Client: My target is a DUF3090 domain-containing protein from Actinomycetota: MSQNLHFREVQHFTTGTQGPKGQRVFYLQFGNSGELMTLKLEKMQVQALAEFLDQLLEEVEPINYDDVPIALELIDPIDPEWSVSSIGVAFEERTSEFVIVVEEQSDESDPGVVQIHLTPGQVKAFVSRAVDVVKAGRPPCIYCGEPLNYSDGWCPCSN

My starting minibinder has 64 residues: NLSPGIRGLRIIIVFEDGAIRLRVYDVRRDRRYVFEARDLEEAIRILKLVLRYGPARAEEIVRQ

The predicted pose of the binder on its target:
């Protein structure tokens, strides 16, 4: 049975990877007090979601981010329910919340859909986490072992 | 006022064959727009136009 799920009062919204270097699998993970859900997606989808949300944050009036989440690691077990095909984003003016809608990649006529309600602070934390997770897939520096942060392969340790 | 921002818009990002499609629904006007992008950099440029000028004006700019 395909399901339309709504996650409100979310306490966890993050991304992360598993797997060996060069073969990392990307996940989207979120939950509230009663449920935790993990979905599989591609690096490009994580990048796009992060960049879109970052742009949307700039368009929202300044908001105090008093309660920005700090624990953003993936929570075990990492058992994805399905793979993401499309991602929708909206901002609800009445509640000052972002709403993310994620749809299952499925050959069936009734794909799963998840709707996730997030505060601007949760979105801000996710964007920062997503940038870090995407960068971690870069090749390590041969001198210090840290992921290369620049597209030309330059590393601050070489100064 | 002609400063729409994200308010009243629903934006769907669809990924296919290395390309990105942005589907924008203007809730207040009940109007739908589709933008094709070859990569993420172009998709973000289109998104910025939509947020700054609204989807109707963004569509005109992109088609130039």
């Amino acid at each position: 049975m395909s399901q339309n799920l709504h996650f409100r009062e979310v306490q966890h919204f993050t991304t992360g990877t598993q797997g060996p270097k060069g073969q990392r699998v990307f996940y989207l993970q979120f939950g509230n007090s009663g449920e935790l859900m993990t979905l599989k997606l591609e690096k490009m989808q994580v990048q796009a979601l992060a960049e879109f949300l970052d742009q949307l944050l700039e368009e929202v009036e300044p908001i105090n981010y008093d309660d920005v989440p700090i624990a953003l690691e993936l929570i075990d077990p990492i058992d994805p329910e399905w793979s993401v095909s499309s991602i929708g984003v909206a901002f609800e003016e009445r509640t000052s919340e972002f709403v993310i809608v994620v749809e299952e990649q499925s050959d069936e006529s009734d794909p799963g859909v998840v709707q996730i309600h997030l505060t601007p602070g949760q979105v801000k934390a996710f964007v920062s986490r997503a940038v870090d997770v995407v960068k971690a897939g870069r090749p390590p520096c041969i001198y210090c072992g840290e992921p290369l942060n620049y597209s030309d392969g330059w590393c601050p340790c070489s100064n | 006022n002609l400063s729409p921002g994200i308010r009243g818009l629903r934006i769907i990002i669809v990924f296919e064959d290395g390309a990105i499609r942005l589907r924008v629904y203007d809730v207040r006007r009940d109007r739908r727009y589709v933008f094709e992008a070859r990569d993420l950099e172009e998709a973000i440029r289109i998104l910025k136009l939509v947020l700054r000028y609204g989807p109707a004006r963004a569509e005109e700019i992109v088609r130039q």

Where do they meet?

Consultant: Along the target's helix from M44 to E59 and its strand from S85 to E92. The binder's first strand pairs with that strand, while its first helix lies against the target helix. Every structure and outcome here comes from computer prediction, with no laboratory measurement behind it. Each design is compared with the best so far, the template.

Client: Take I12A, I13G and L40Y. In the binder's strand, I12 touches target G88, while I13 touches target F52 and makes a backbone hydrogen bond to I87. Helix residue L40 meets target M44, Q47, A48 and E51. Is this design predicted to bind less well?

Consultant: Yes, far less well, with no reliable placement on the target. Trimming the strand may weaken pairing, and tyrosine may crowd the helix, but their effects can't be separated.

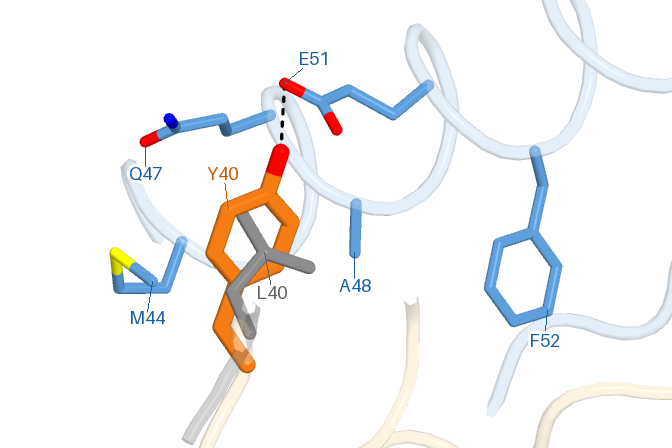
L40Y near target M44, Q47, A48, E51 and F52, with the old side chain gray, the new one orange and target residues blue. Throughout, dashed lines are the polar contacts of just the one model drawn; the text counts only contacts that most of the models share.

Client: K48, on the binder's helix, rests against target Q55. What's the verdict on K48R?

Consultant: Unfavourable, with weaker predicted binding. Arginine keeps both the positive charge and the Q55 contact, so the contacts don't explain the loss.

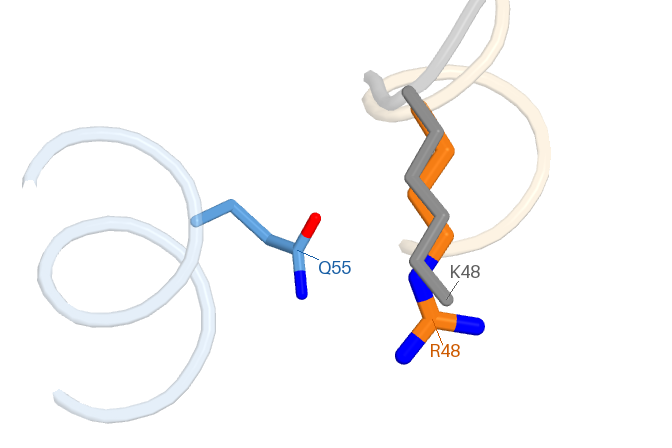
K48R beside target Q55.

Client: Binder loop residue I6 touches target L56 and F91, I11 pairs with the backbone of target V89, and I44 meets target E51 and F52. Is a design with I6V, I11N and I44L going to bind worse?

Consultant: Yes, far worse in the prediction, which finds no dependable arrangement. Asparagine suits strands less well than isoleucine, though either of the other swaps could also disturb the fit.

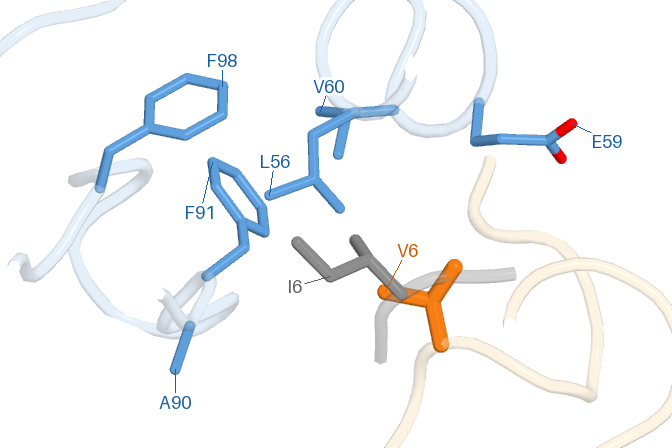
I6V among target L56, E59, V60, A90, F91 and F98.

Client: Binder helix residue L51 sits against target L56 and E59. Does L51F make the binder stick better?

Consultant: No, it makes predicted binding worse. Phenylalanine keeps those neighbours and adds target Q55, but the rigid ring may fit less comfortably than leucine.

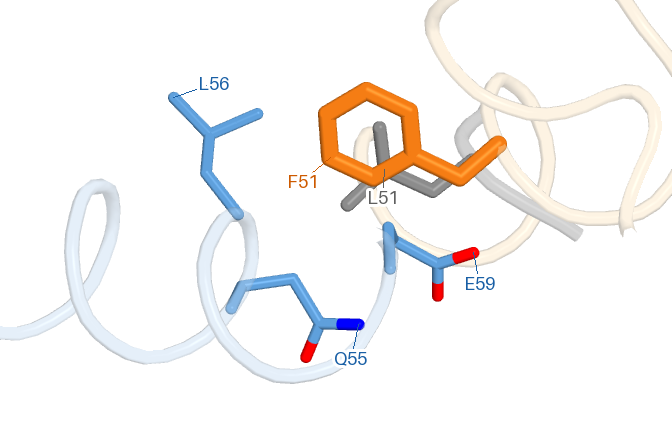
L51F with target Q55, L56 and E59.

Client: Back to binder I6, against target L56 and F91. Does I6Y leave binding unchanged?

Consultant: No, computed binding goes down. Tyrosine keeps F91 but trades L56 for target E59. Giving up a hydrophobic partner for a charged one may be the cost.

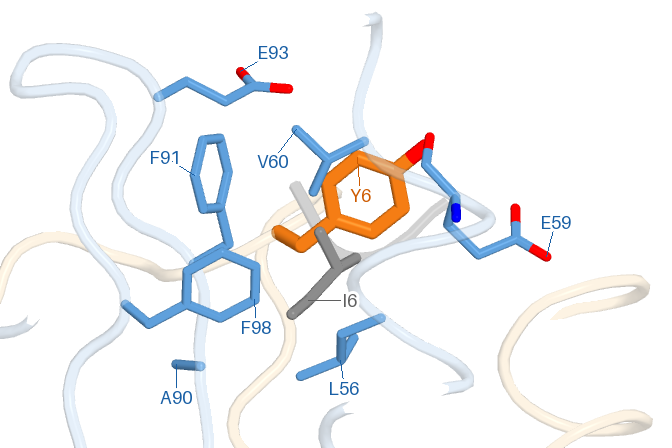
I6Y near target L56, E59, F91 and E93.

Client: Binder I13 touches target F52 and pairs with I87. Is I13W predicted to bind less well than the template?

Consultant: Yes, less well. Tryptophan keeps the backbone bond and spreads over target A48, L49, F52, I87 and V89, while binder R28 gains a salt bridge to target E93. These gains don't explain the drop; perhaps the bulk strains the fit between helix and strand.

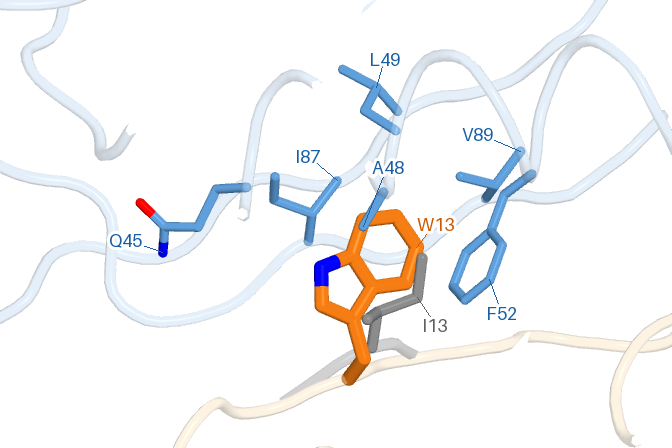
I13W with target Q45, A48, L49, F52, I87 and V89.

Client: Binder R10 grazes target V89 and A90, L22 on the second strand touches target F52, and I44 meets target E51 and F52. What's the verdict on R10K, L22R and I44V together?

Consultant: Unfavourable: modelled binding weakens, and the binder docks differently. K10 pairs with the backbone of target I87, R22 skims target E92, and V44 lands on target V99 and Q115. A charge beside F52 might disfavour the original arrangement, but no swap is isolated.

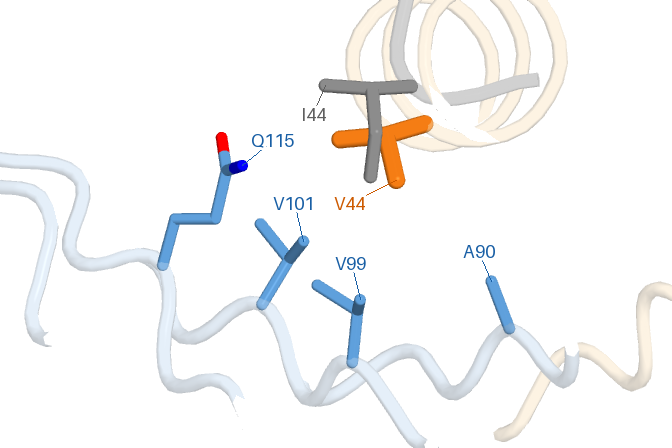
I44V with target A90, V99, V101 and Q115, the old binder overlaid on the new pose.

Client: Binder L40 nestles among target M44, Q47, A48 and E51. Is L40M going to bind worse?

Consultant: Yes, it's predicted to. Methionine holds only A48 and E51, suggesting that branched leucine fills this patch better than a flexible, unbranched chain.

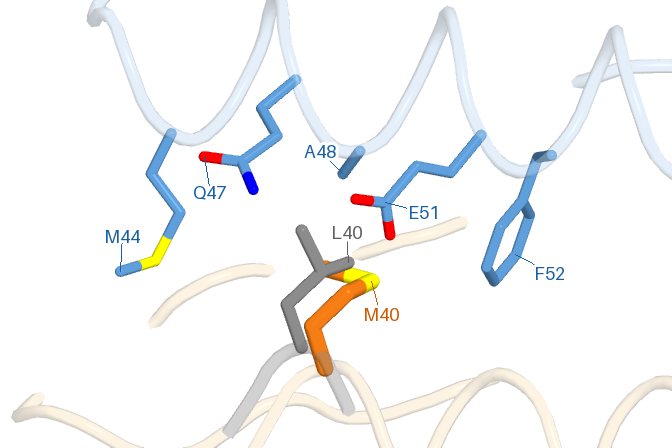
L40M against target M44, Q47, A48, E51 and F52.

Client: Binder strand residue R10 only brushes target V89 and A90. In your view, does R10F make the binder stick better?

Consultant: Yes, it improves predicted binding. Phenylalanine lies across target G88, V89, A90 and V101. Small glycine and alanine probably leave a flat, nonpolar surface that suits a ring better than a charge. R10F joins the template.

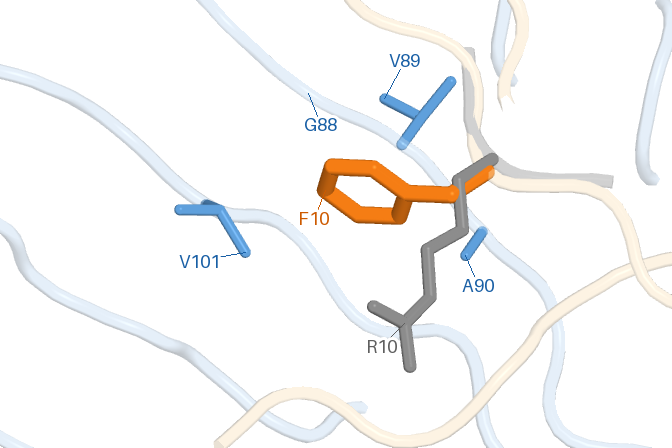
R10F with target G88, V89, A90 and V101.

Client: Next door, binder L9 makes slight contact with target A90. Does L9W leave binding unchanged?

Consultant: No, predicted binding falls steeply, and no trustworthy complex emerges. In this strand alignment there may be no suitable space for so large a ring.

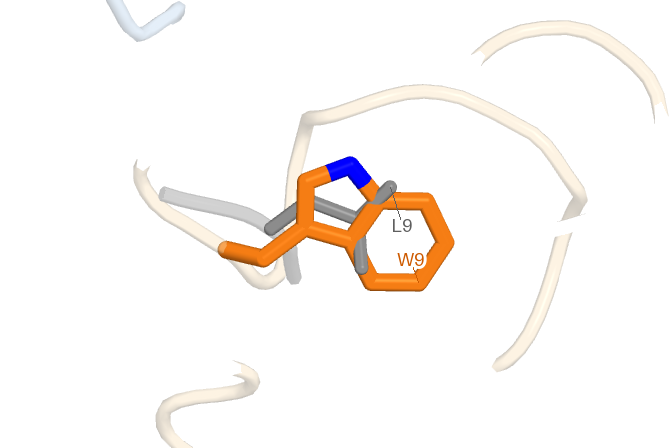
L9W, with no target residue near enough to draw.

Client: Now combine P4E, L9W and L51Y. Binder loop residue P4 has no steady partner, L9 grazes target A90, and L51 touches target L56 and E59. Is this expected to bind less well?

Consultant: Yes, far less well, with the binder's position uncertain. L9W alone does similar damage on this template and could be sufficient, so we learn little about the other swaps.

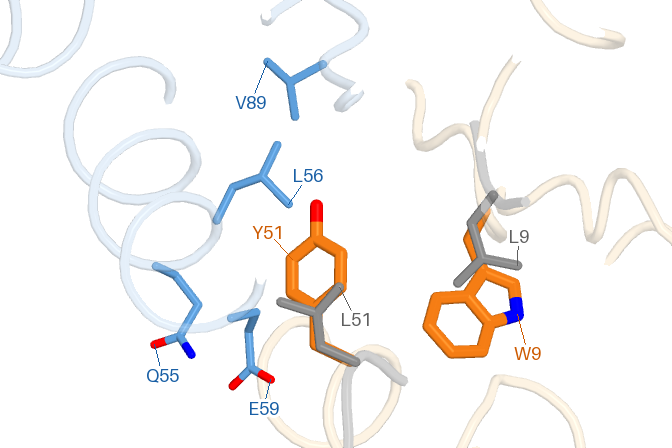
L51Y and L9W with target Q55, L56, E59 and V89.

Client: Binder helix residue L47 leans on target F52 and Q55. What's the verdict on L47T?

Consultant: Very unfavourable, with much weaker predicted binding and no convincing docking. Threonine is shorter, more polar and less suited to helices, so it probably covers F52 poorly.

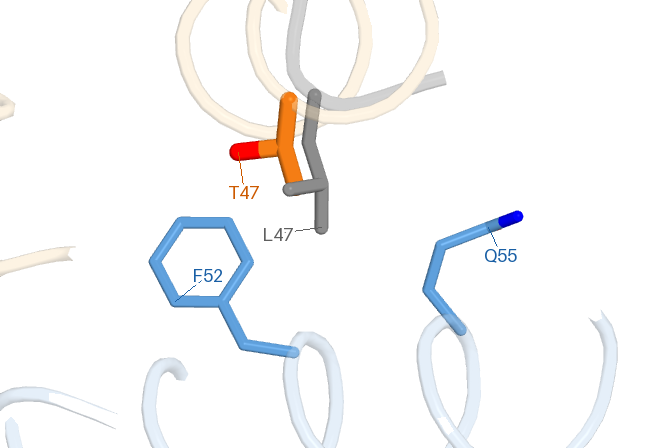
L47T beside target F52 and Q55.

Client: Binder K48 touches target Q55. Is K48L going to bind worse?

Consultant: Yes, far worse as modelled, leaving no reliable contacts to inspect. Losing a positive charge near the acidic target helix may hurt. Since arginine also falls short, charge can't be the whole explanation.

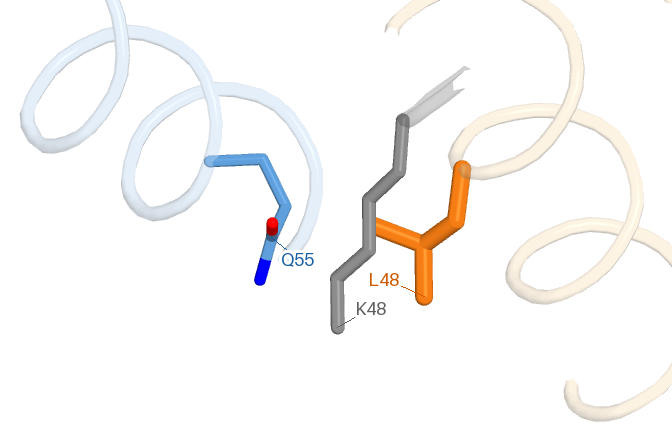
K48L beside target Q55.

Client: Binder I13 still rests on target F52 and pairs with I87. Does I13E make the binder stick better?

Consultant: Yes, predicted binding improves, and the binder shifts. E13 itself merely grazes target S85. Binder F10 now pairs with the backbone of target V89, giving up G88, A90 and V101. Binder I12 takes over target F52 and the I87 backbone bond, and binder L9 settles on target G88.

The strand appears to slide by one residue, changing which side chains face the target helix. Glutamate may encourage this because burying its charge beside F52 would be costly. The template now carries R10F and I13E.

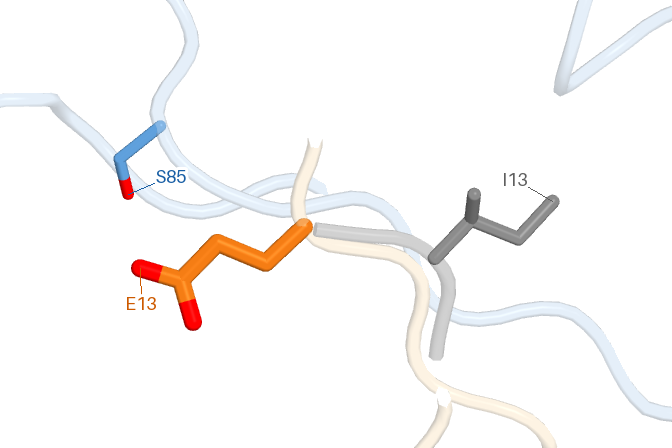
I13E near target S85, the old binder overlaid on the new pose.

Client: In this template, binder I6 skims target F91, I12 holds target F52 and I87, and L47 meets target F52 and Q55. Do I6L, I12T and L47W together leave binding unchanged?

Consultant: No, computed binding drops sharply, with another shift. L6 touches target A90 and E92, T12 keeps its predecessor's partners, and W47 adds target L56 and a hydrogen bond to the F52 backbone. Binder R7 pairs with target F91, and binder L9 moves from target G88 to A90. Polar threonine or bulky tryptophan may fit poorly around F52, but the contacts don't identify a cause.

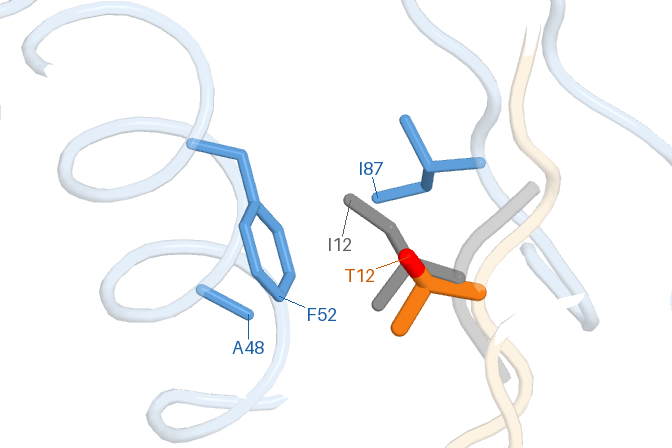
I12T with target A48, F52 and I87.

Client: Binder L9 now lies on target G88 and V89. Is L9W predicted to bind less well than this template?

Consultant: Yes, less well. Tryptophan reaches target A90 and V101 instead, while binder I6 gains target E92 and binder R7 pairs with target F91. The shifted strand seems to accommodate the ring, though perhaps at the price of leaving G88 and V89.

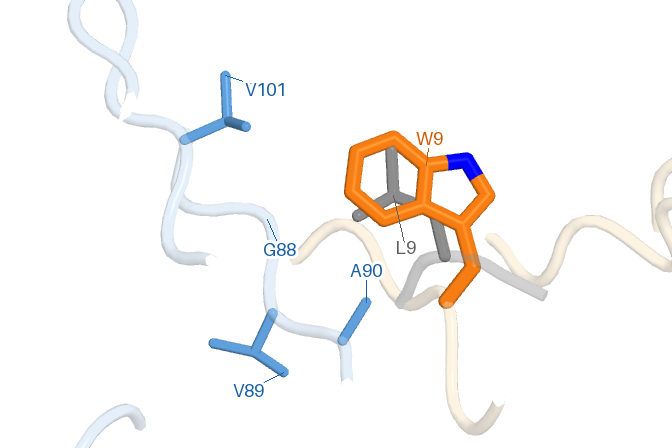
L9W with target G88, V89, A90 and V101.

Client: Along the binder's strand, G8 grazes target A90, L9 lies on target G88 and V89, and F15 now has no steady partner. What's the verdict on G8Y, L9W and F15Y together?

Consultant: Strongly favourable: predicted binding improves greatly. W9 covers target G88, V89, A90, V99 and V101. Binder G5 gains a backbone bond to target E93, and binder I6 settles against target A90 and E92. Yet Y8 only brushes target V89 and A90, and Y15 has no lasting contact.

Because L9W alone loses on the same template, one or both tyrosines must matter. Replacing flexible glycine might steady the strand and seat the tryptophan, but that is inference. All three swaps enter the template.

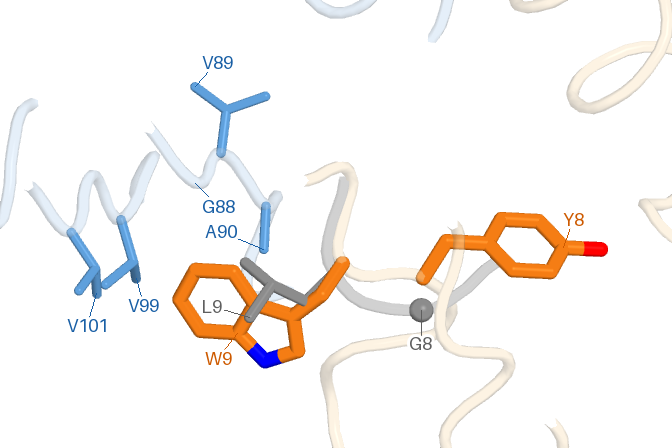
L9W and G8Y with target G88, V89, A90, V99 and V101.

Client: Binder E13 lightly touches target S85 and S86. Does E13V leave binding unchanged?

Consultant: Yes, essentially unchanged in the prediction. Valine rests on target S86, while binder L40 loses target M44. Glutamate's charge therefore seems dispensable here, perhaps because other residues now hold the strand in place. The template keeps E13.

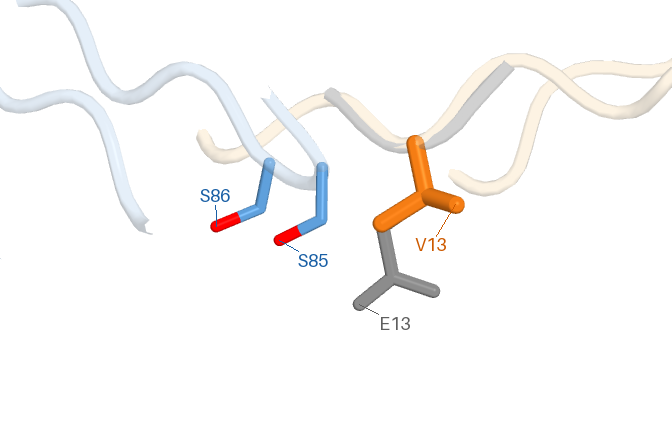
E13V beside target S85 and S86.

Client: Which design is best overall?

Consultant: The one carrying G8Y, L9W, R10F, I13E and F15Y, with a confidently modelled interface and far better predicted binding than the start: NLSPGIRYWFIIEVYEDGAIRLRVYDVRRDRRYVFEARDLEEAIRILKLVLRYGPARAEEIVRQ

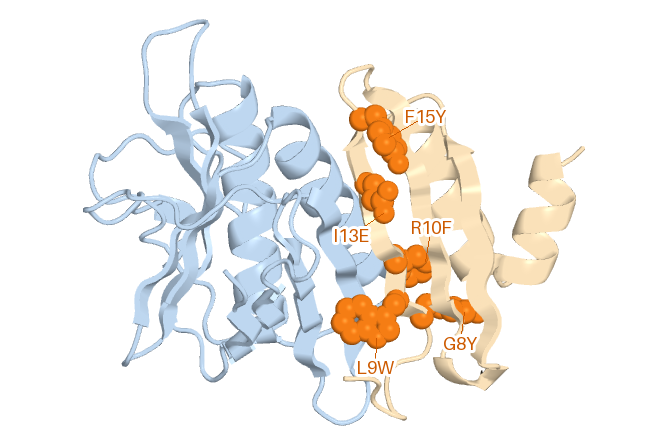
The final complex, with the target pale blue, the binder pale orange and side chains that differ from the start as orange spheres.

Client: So what does this target want from a binder?

Consultant: The predictions favour a paired strand with hydrophobic side chains on both faces. Binder F10 and I12 make backbone bonds to target V89 and I87, and both cover target F52, helped by binder L22. Binder V14 meets target M44 and Q45. On the other face, binder W9 spans the target sheet from G88 to V101, but pays off only in the design that also has Y8 and Y15. Position 13 then accepts glutamate or valine.

At the acidic end of the site, the favoured design offers polar partners: binder S3 bonds to target E92, while binder R7 and R28 form salt bridges with target E93.

On the binder's helix, the predictions favour keeping aliphatic L40, I44, L47 and L51, with lysine at 48. They argue against methionine at 40, threonine at 47, and arginine or leucine at 48. In the starting alignment they also disfavour the larger rings tried at 6, 13 and 51, even where those add contacts. After a strand shifts, each side chain needs judging afresh against the surface it then faces.